Q: The target is a bacterial metallopeptidase family protein, with this sequence: MSDRPLQLTTEAFARIVEQAIARIPEEIRAVLDNVLISVKDRPTAAMLAEVGLGPDEPLFGIFLGVPLNERSLADPPLYPDTIHIFQDPLEEYCATREQLIEEIEITVVHEIAHFVGFSDEELERLGYG

The starting binder is a nanobody, numbered sequentially along its chain: EVQLVESGGRLVRTGGSLRLSCAASGFNFGRYHMGWFRQAPGKEREVVAAIMRGSDKTWHADSVKGRFTISRDNAKNTVYLQMNSLKPEDTAVYYCAATHRFSFGSDRNHYWGQGTQVTVSS

Modelled complex:
Amino acid sequence: MSDRPLQLTTEAFARIVEQAIARIPEEIRAVLDNVLISVKDRPTAAMLAEVGLGPDEPLFGIFLGVPLNERSLADPPLYPDTIHIFQDPLEEYCATREQLIEEIEITVVHEIAHFVGFSDEELERLGYG
Amino acid sequence: EVQLVESGGRLVRTGGSLRLSCAASGFNFGRYHMGWFRQAPGKEREVVAAIMRGSDKTWHADSVKGRFTISRDNAKNTVYLQMNSLKPEDTAVYYCAATHRFSFGSDRNHYWGQGTQVTVSS
Repeated sequence: MSDRPLQLTTEAFARIVEQAIARIPEEIRAVLDNVLISVKDRPTAAMLAEVGLGPDEPLFGIFLGVPLNERSLADPPLYPDTIHIFQDPLEEYCATREQLIEEIEITVVHEIAHFVGFSDEELERLGYG
Repeated sequence: EVQLVESGGRLVRTGGSLRLSCAASGFNFGRYHMGWFRQAPGKEREVVAAIMRGSDKTWHADSVKGRFTISRDNAKNTVYLQMNSLKPEDTAVYYCAATHRFSFGSDRNHYWGQGTQVTVSS
């Protein structure tokens, strides 16, 4: 018999997201001052396609926006820069609250890295390699 | 140094079974999600199955659900792919991969193996 998924209220999940963000080193966390954090139940098919994933593939989070190193004054963003965190996949695949916090932290860090253009070397030095 | 070494690929007949292994070294195996990918000639590499660190929950692509099973043994630093009811379309080079993110797009993996050839004959 498999373990049951975690099942948190929206409010409880949001508090776990806050706990995860608080664990991110200040150097990385400061980037979030200009990024919306949004919690959604699941990714849409369009979101999955945007990152090259099939409709059944799990996804814990996604950055929507133009990375800073690719921005152009001629092409302003159509939407605010946003990191979406997907509650249902995270609860389905994580066994414990501690694992949820860790997975959300890792998800946000890697989406920020995509946004600001952190190298793999910089992420490794910060403990996320 | 980090290594992922696949083994077990060979020629098998349609309907046969095969078990692939991937031995990992040089990193903290238990802190990584593991996955199997395959690449057929002339096609893009695709994820076949994945297994979550810690919880060991699994995901399988629709094309292999019910036929393939991923598993891991953290004590042996090894991930497996049990392949049953093999079809000619399963012919591919199979790769083991490791990542911190449980999303196995090809550009999201941290470490890759060299691959092992599986050929399924009529």

A: All structures and outcomes here come from computational prediction, with nothing measured in an assay.

Q: What do Y32R and S55K do together?

A: They are expected to reduce affinity, so the starting design remains the running best. In the binder, CDR1's Tyr32 grazes target Gly129, while CDR2's Ser55 hydrogen-bonds to the backbone of target Tyr93 and rests against Ala95. The mutant has no reliable pose. Lysine may be too long for serine's close fit, but either mutation could be responsible.

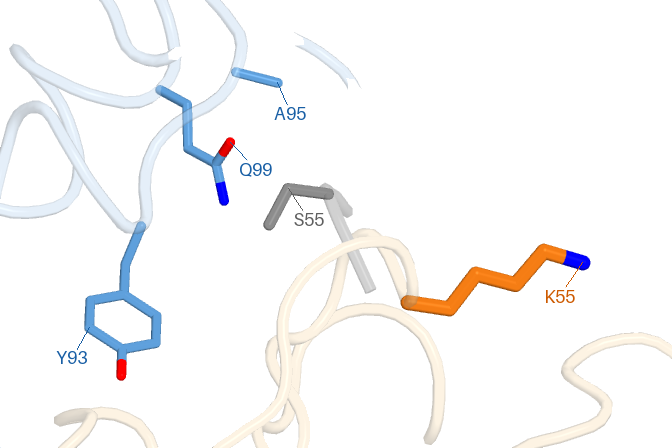
S55K is laid onto the earlier pose near target Tyr93, Ala95 and Gln99, with the old side chain gray, the new one orange and target residues blue. Here and below, any dashes link polar atoms that lie close in one sampled model; the text goes by what most predictions agree on, which may be fewer bonds.

Q: What about R101I, in CDR3?

A: This mutant is a better predicted binder and becomes the running best. The binder's Arg101 lies against target His110 and forms a salt bridge with Glu111. Isoleucine gives up the bridge, keeps His110 and adds target Ile106, suggesting that this helical patch favors nonpolar packing over charge.

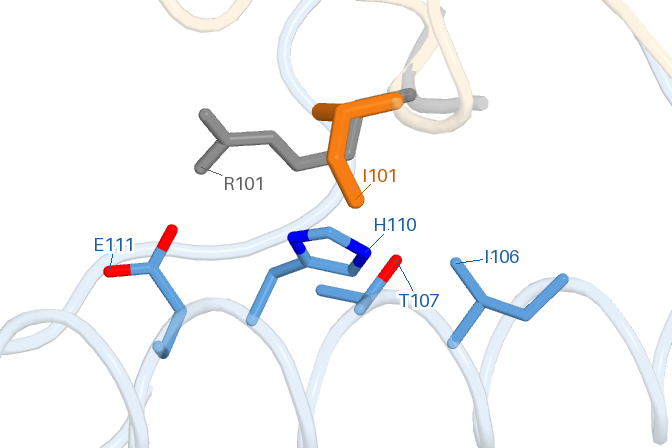
R101I is shown beside target Ile106, Thr107, His110 and Glu111.

Q: How does H33S fare with I101R?

A: It is a far poorer predicted binder, and both are dropped. Restoring arginine undoes the previous gain, while serine may be too short to replace the hydrogen bond from CDR1's His33 to target Glu103. The pose is too uncertain to confirm that.

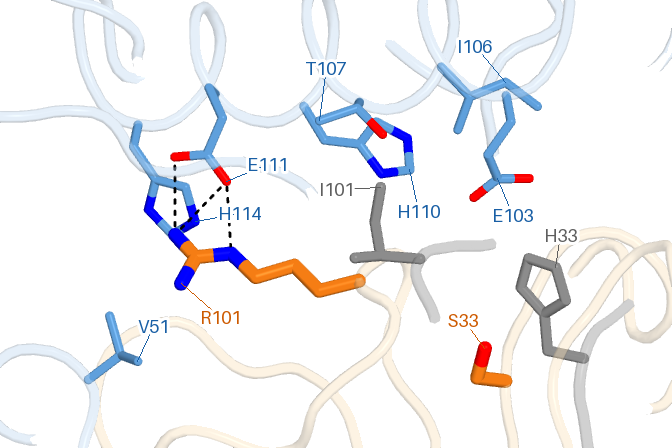
I101R and H33S appear with target residues including Glu103, Ile106 and His110.

Q: And M52I with F104W?

A: The pair is expected to enhance affinity, and both join the running best. In CDR2, Met52 contacts target Phe60, Tyr93 and Glu103; isoleucine keeps only the aromatic partners. In CDR3, Phe104 has no stable contact, whereas tryptophan brushes target Leu53. A stiffer side chain against the rings could help, as could tryptophan's reach, but their contributions are not separated.

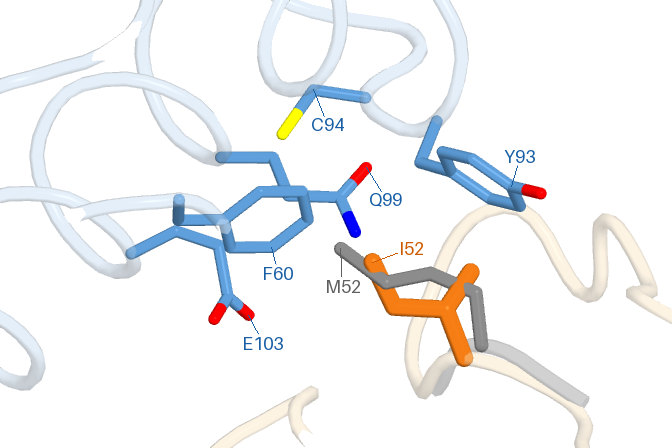
M52I is shown near target Phe60, Tyr93 and Glu103.

Q: What happens with I101S and R108S?

A: Predicted affinity falls sharply, and neither is kept. These CDR3 mutations remove the isoleucine lying against target Ile106 and His110 and the arginine paired with target Glu111. Serine offers neither bulk nor charge, a plausible explanation, though the mutant cannot be placed reliably.

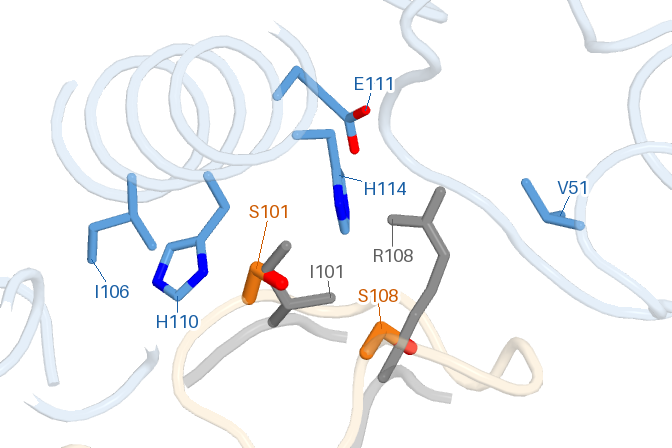
I101S and R108S appear near target Ile106, His110 and Glu111.

Q: What is the effect of H33K plus I52D?

A: They are expected to reduce affinity greatly and are discarded. The binder's His33 hydrogen-bonds to target Glu103, and its Ile52 sits against target Phe60 and Tyr93. The new contacts are unclear, but burying aspartate beside aromatic rings is probably costly, and lysine may lack histidine's geometry despite complementing glutamate's charge.

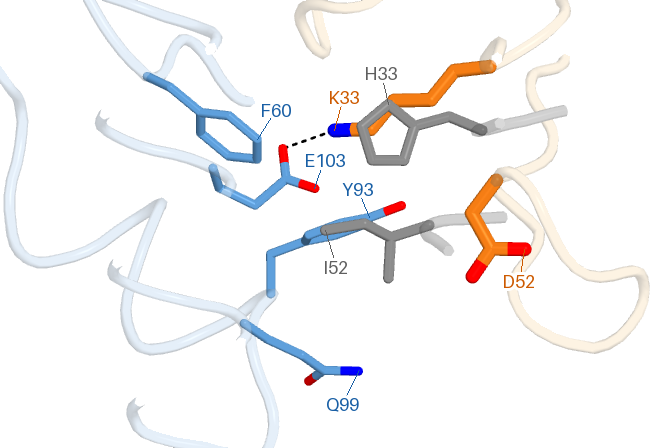
I52D and H33K are shown with target Phe60, Tyr93, Gln99 and Glu103.

Q: How about R31Y and R53W?

A: This is a much poorer predicted binder, so the running best stands. There, CDR1's Arg31 only skims target Gly127, but CDR2's Arg53 makes a backbone hydrogen bond to target Gln99 and a salt bridge with Glu103. Losing that charge pairing may matter, although a double mutant with no dependable pose cannot settle it.

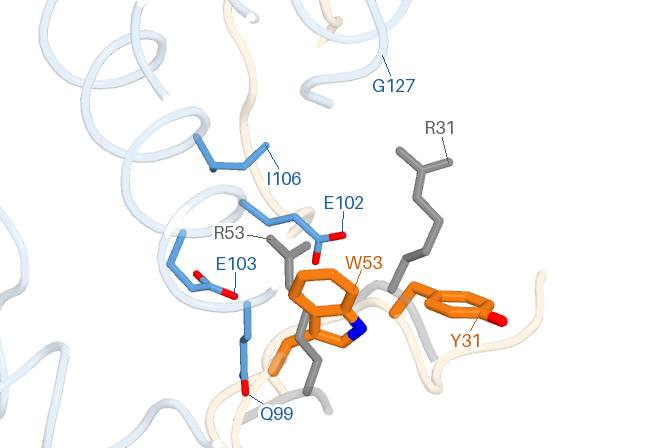
R53W and R31Y are overlaid on the earlier pose near target Gln99, Glu102, Glu103 and Gly127.

Q: What does I101S do alone?

A: It is expected to reduce affinity sharply, so isoleucine stays. Serine still touches target His110 but loses Ile106. Elsewhere, binder Tyr32 gains a hydrogen bond to the backbone of target Gly129, and binder Lys57 loses its bond to the backbone of target Glu92. Nonpolar bulk at position 101 appears important even with binder Arg108 intact.

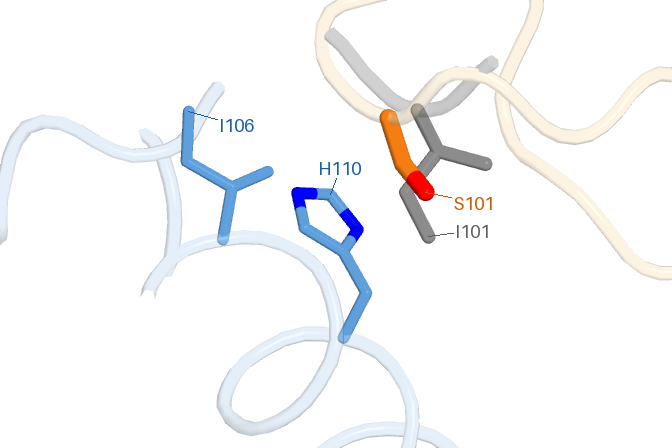
I101S is shown against target Ile106 and His110.

Q: And R53S together with G54R?

A: The result is a far poorer predicted binder, which is set aside. CDR2 loses the arginine that pairs with target Glu103, and its Gly54, lightly touching target Gln99, acquires a long side chain. No trustworthy pose emerges, but an arginine one position along evidently does not compensate.

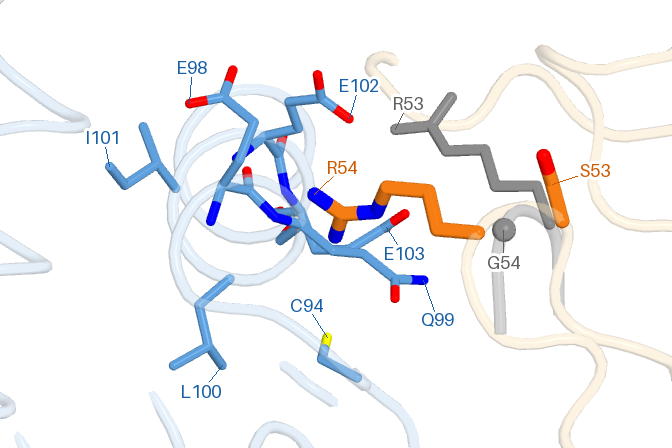
R53S and G54R are laid onto the earlier pose near target Gln99, Glu102 and Glu103.

Q: What comes of R108N and H110K in the binder's CDR3?

A: Affinity is expected to drop, and neither carries forward. Asn108 loses arginine's salt bridge with target Glu111 and finds no lasting partner. The binder's own His110 has no stable contact, while Lys110 pairs with target Glu124, touches Gly129 and hydrogen-bonds to its backbone. These additions seem not to repay the loss at Glu111.

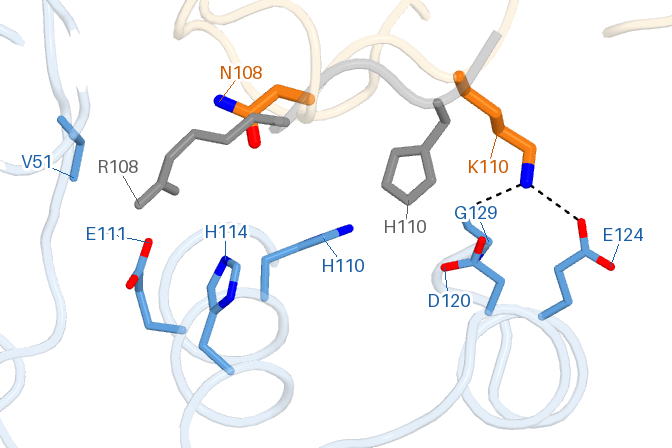
R108N and H110K appear with target residues including Glu111, Glu124 and Gly129.

Q: How does G54S compare?

A: It makes a much poorer predicted binder, so glycine remains. Serine presses against target Gln99, which glycine only grazes, but the pose shifts and binder Ser55 loses contact with target Ala95. This part of CDR2 may need glycine's small size or backbone freedom.

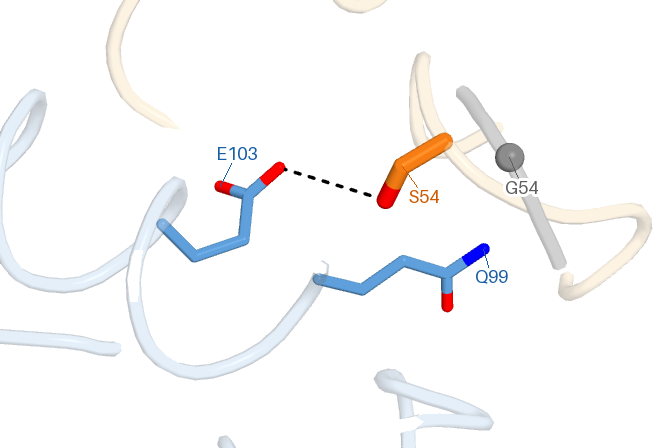
G54S is shown beside target Gln99 and Glu103.

Q: What about S103L?

A: A large reduction in affinity is expected, and it is not kept. CDR3's Ser103 lightly contacts target Leu53, Pro58 and Leu59. Leucine looks chemically suited to those neighbors, yet the mutant has no reliable placement, and the contacts do not explain why.

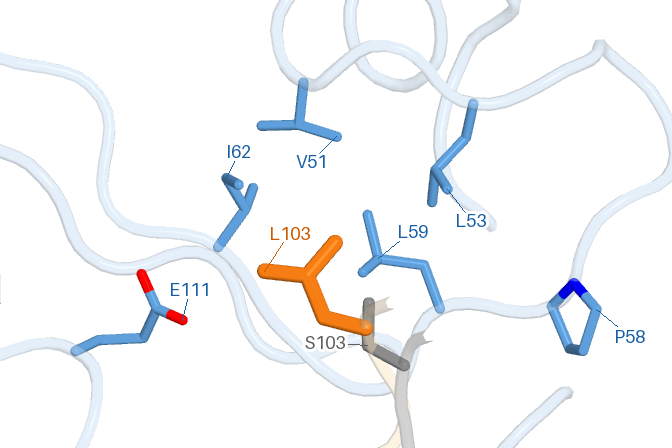
S103L appears near target Leu53, Pro58, Leu59 and Glu111.

Q: And G54V combined with S103I?

A: This mutant is a far poorer predicted binder, leaving the running best unchanged. Branched side chains replace small ones near target Gln99 and the target loop around Leu59, and the pose becomes uncertain. Given G54S and S103L, either could be at fault.

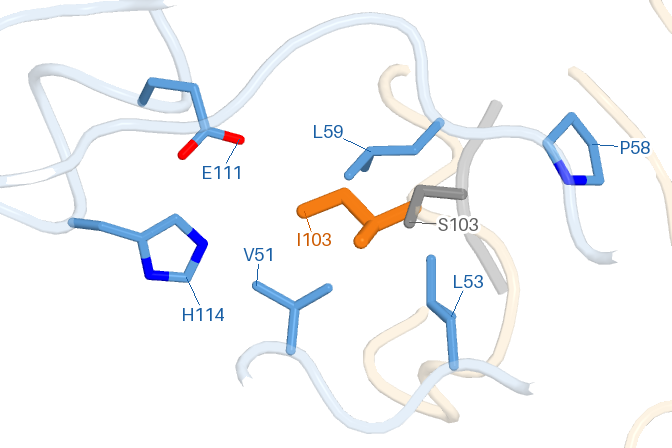
S103I is overlaid on the earlier pose near target Val51, Leu53, Leu59 and Glu111.

Q: What does I101T do?

A: It is expected to reduce affinity, though less than I101S, and is dropped. Threonine keeps isoleucine's contacts with target Ile106 and His110. It is similarly branched but smaller and more polar, so it probably covers this patch less well.

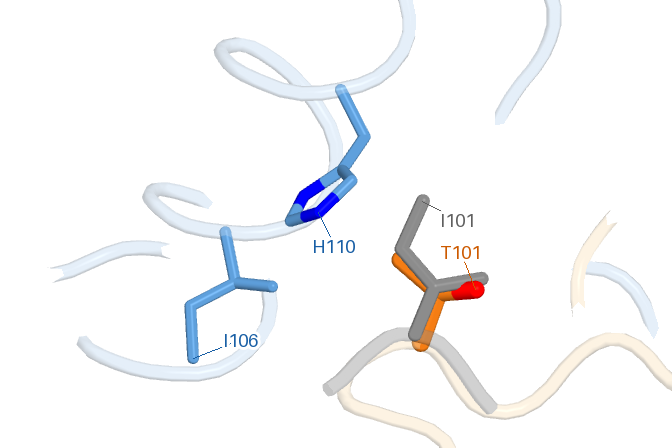
I101T is shown with target Ile106 and His110.

Q: How does F102Y turn out?

A: It is a much poorer predicted binder, so phenylalanine stays. CDR3's Phe102 nestles among target Pro58, Phe60 and Tyr93. Tyrosine adds only a hydroxyl, but no dependable pose results. The site may lack room or a hydrogen-bond partner for that group.

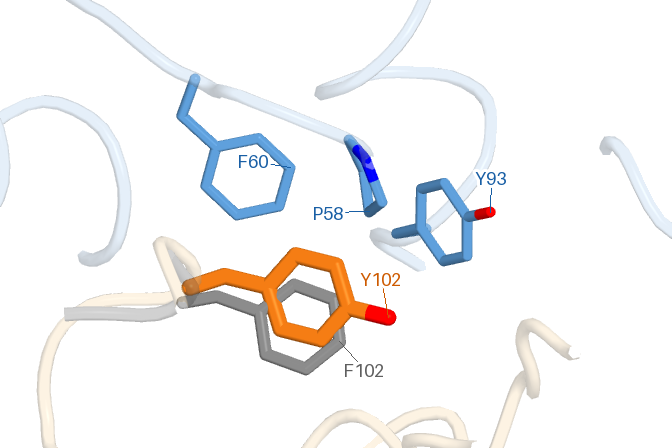
F102Y appears among target Pro58, Phe60 and Tyr93.

Q: What about H33R?

A: Predicted affinity drops steeply, and histidine is retained. Arginine could in principle pair with target Glu103, the hydrogen-bond partner of binder His33, but its placement is unresolved. Along with the serine and lysine double mutants, this suggests that fit matters more here than positive charge.

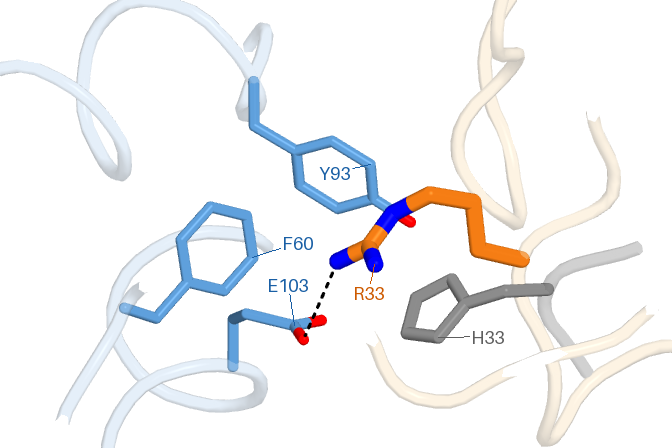
H33R is shown near target Phe60, Tyr93 and Glu103.

Q: What happens with I52M and H100R?

A: Expected affinity is about the same, so the running best holds. Binder Met52 keeps target Phe60 and Tyr93 and regains Glu103. In CDR3, His100 rests on target Tyr128 and Gly129, whereas Arg100 lies against Ile106. Binder Arg53 also gains a salt bridge with target Glu102. The mutations may each be neutral or may cancel out.

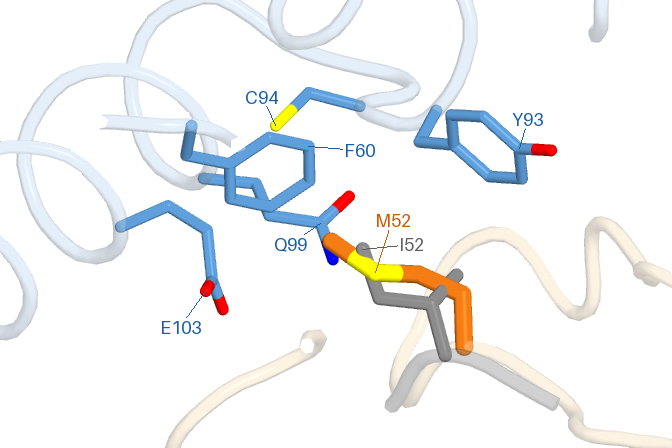
I52M is shown beside target Phe60, Tyr93 and Glu103.

Q: And H100R with S103R?

A: Together they are expected to enhance affinity, and both enter the running best. Binder Arg100 trades target Tyr128 and Gly129 for contact with Ile106 and a hydrogen bond to the Gly127 backbone. Binder Arg103 replaces serine's glancing contacts by lying against target Val51 and Leu59 and forming a salt bridge with Glu111. Binder Arg53 again pairs with target Glu102.

Arginine at 103 may suit this site because its hydrocarbon stem meets the nonpolar residues while its tip reaches the acid, a pairing leucine and isoleucine cannot make. Still, neither mutation appears alone, so the credit belongs to the pair.

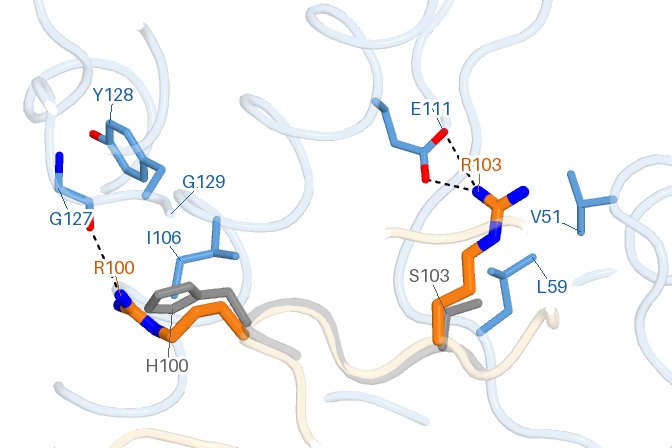
H100R and S103R appear with target Val51, Leu59, Ile106, Glu111 and Gly127.

Q: Which design is best overall?

A: The one carrying M52I, H100R, R101I, S103R and F104W. It is a far better predicted binder than the start, and its interface is modelled with confidence.

Its sequence is: EVQLVESGGRLVRTGGSLRLSCAASGFNFGRYHMGWFRQAPGKEREVVAAIIRGSDKTWHADSVKGRFTISRDNAKNTVYLQMNSLKPEDTAVYYCAATRIFRWGSDRNHYWGQGTQVTVSS

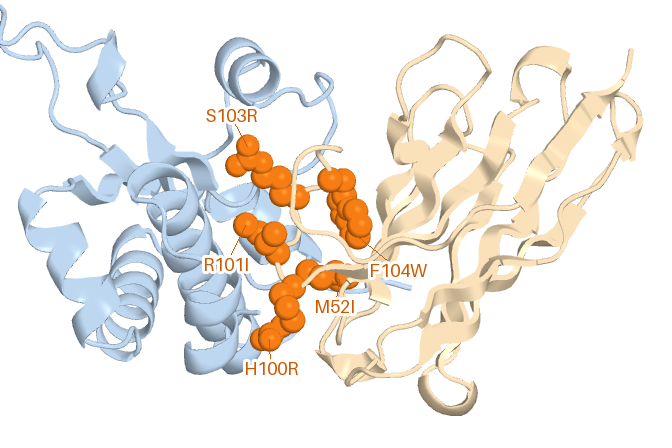
The whole final complex is shown with the target pale blue, the binder pale orange and side chains that differ from the start as orange spheres.

Q: What does this target want from a binder?

A: The predictions favor close nonpolar packing in two areas. Around target Pro58, Phe60 and Tyr93, the binder supplies Phe102, Trp59 and Ile52, where methionine also seems workable. Against the target helix bearing Ile106 and His110, binder position 101 does better with isoleucine than with arginine, threonine or serine.

They also favor well-placed partners for the target's acids: binder His33 for Glu103, Arg53 for Glu102 and Glu103, and Arg103 and Arg108 for Glu111. Binder Ser55, Lys57, Trp59 and Arg100 add hydrogen bonds to the target backbone. Support for several of these comes only from modelled contacts or paired mutations.

The predictions argue against enlarging binder Gly54, adding a hydroxyl to Phe102, replacing His33 or putting leucine at 103. Less directly, they disfavor aspartate at 52 and removing Arg53 or Arg108. Added charge or bulk appears to pay only where it reaches a suitable partner and preserves the existing fit.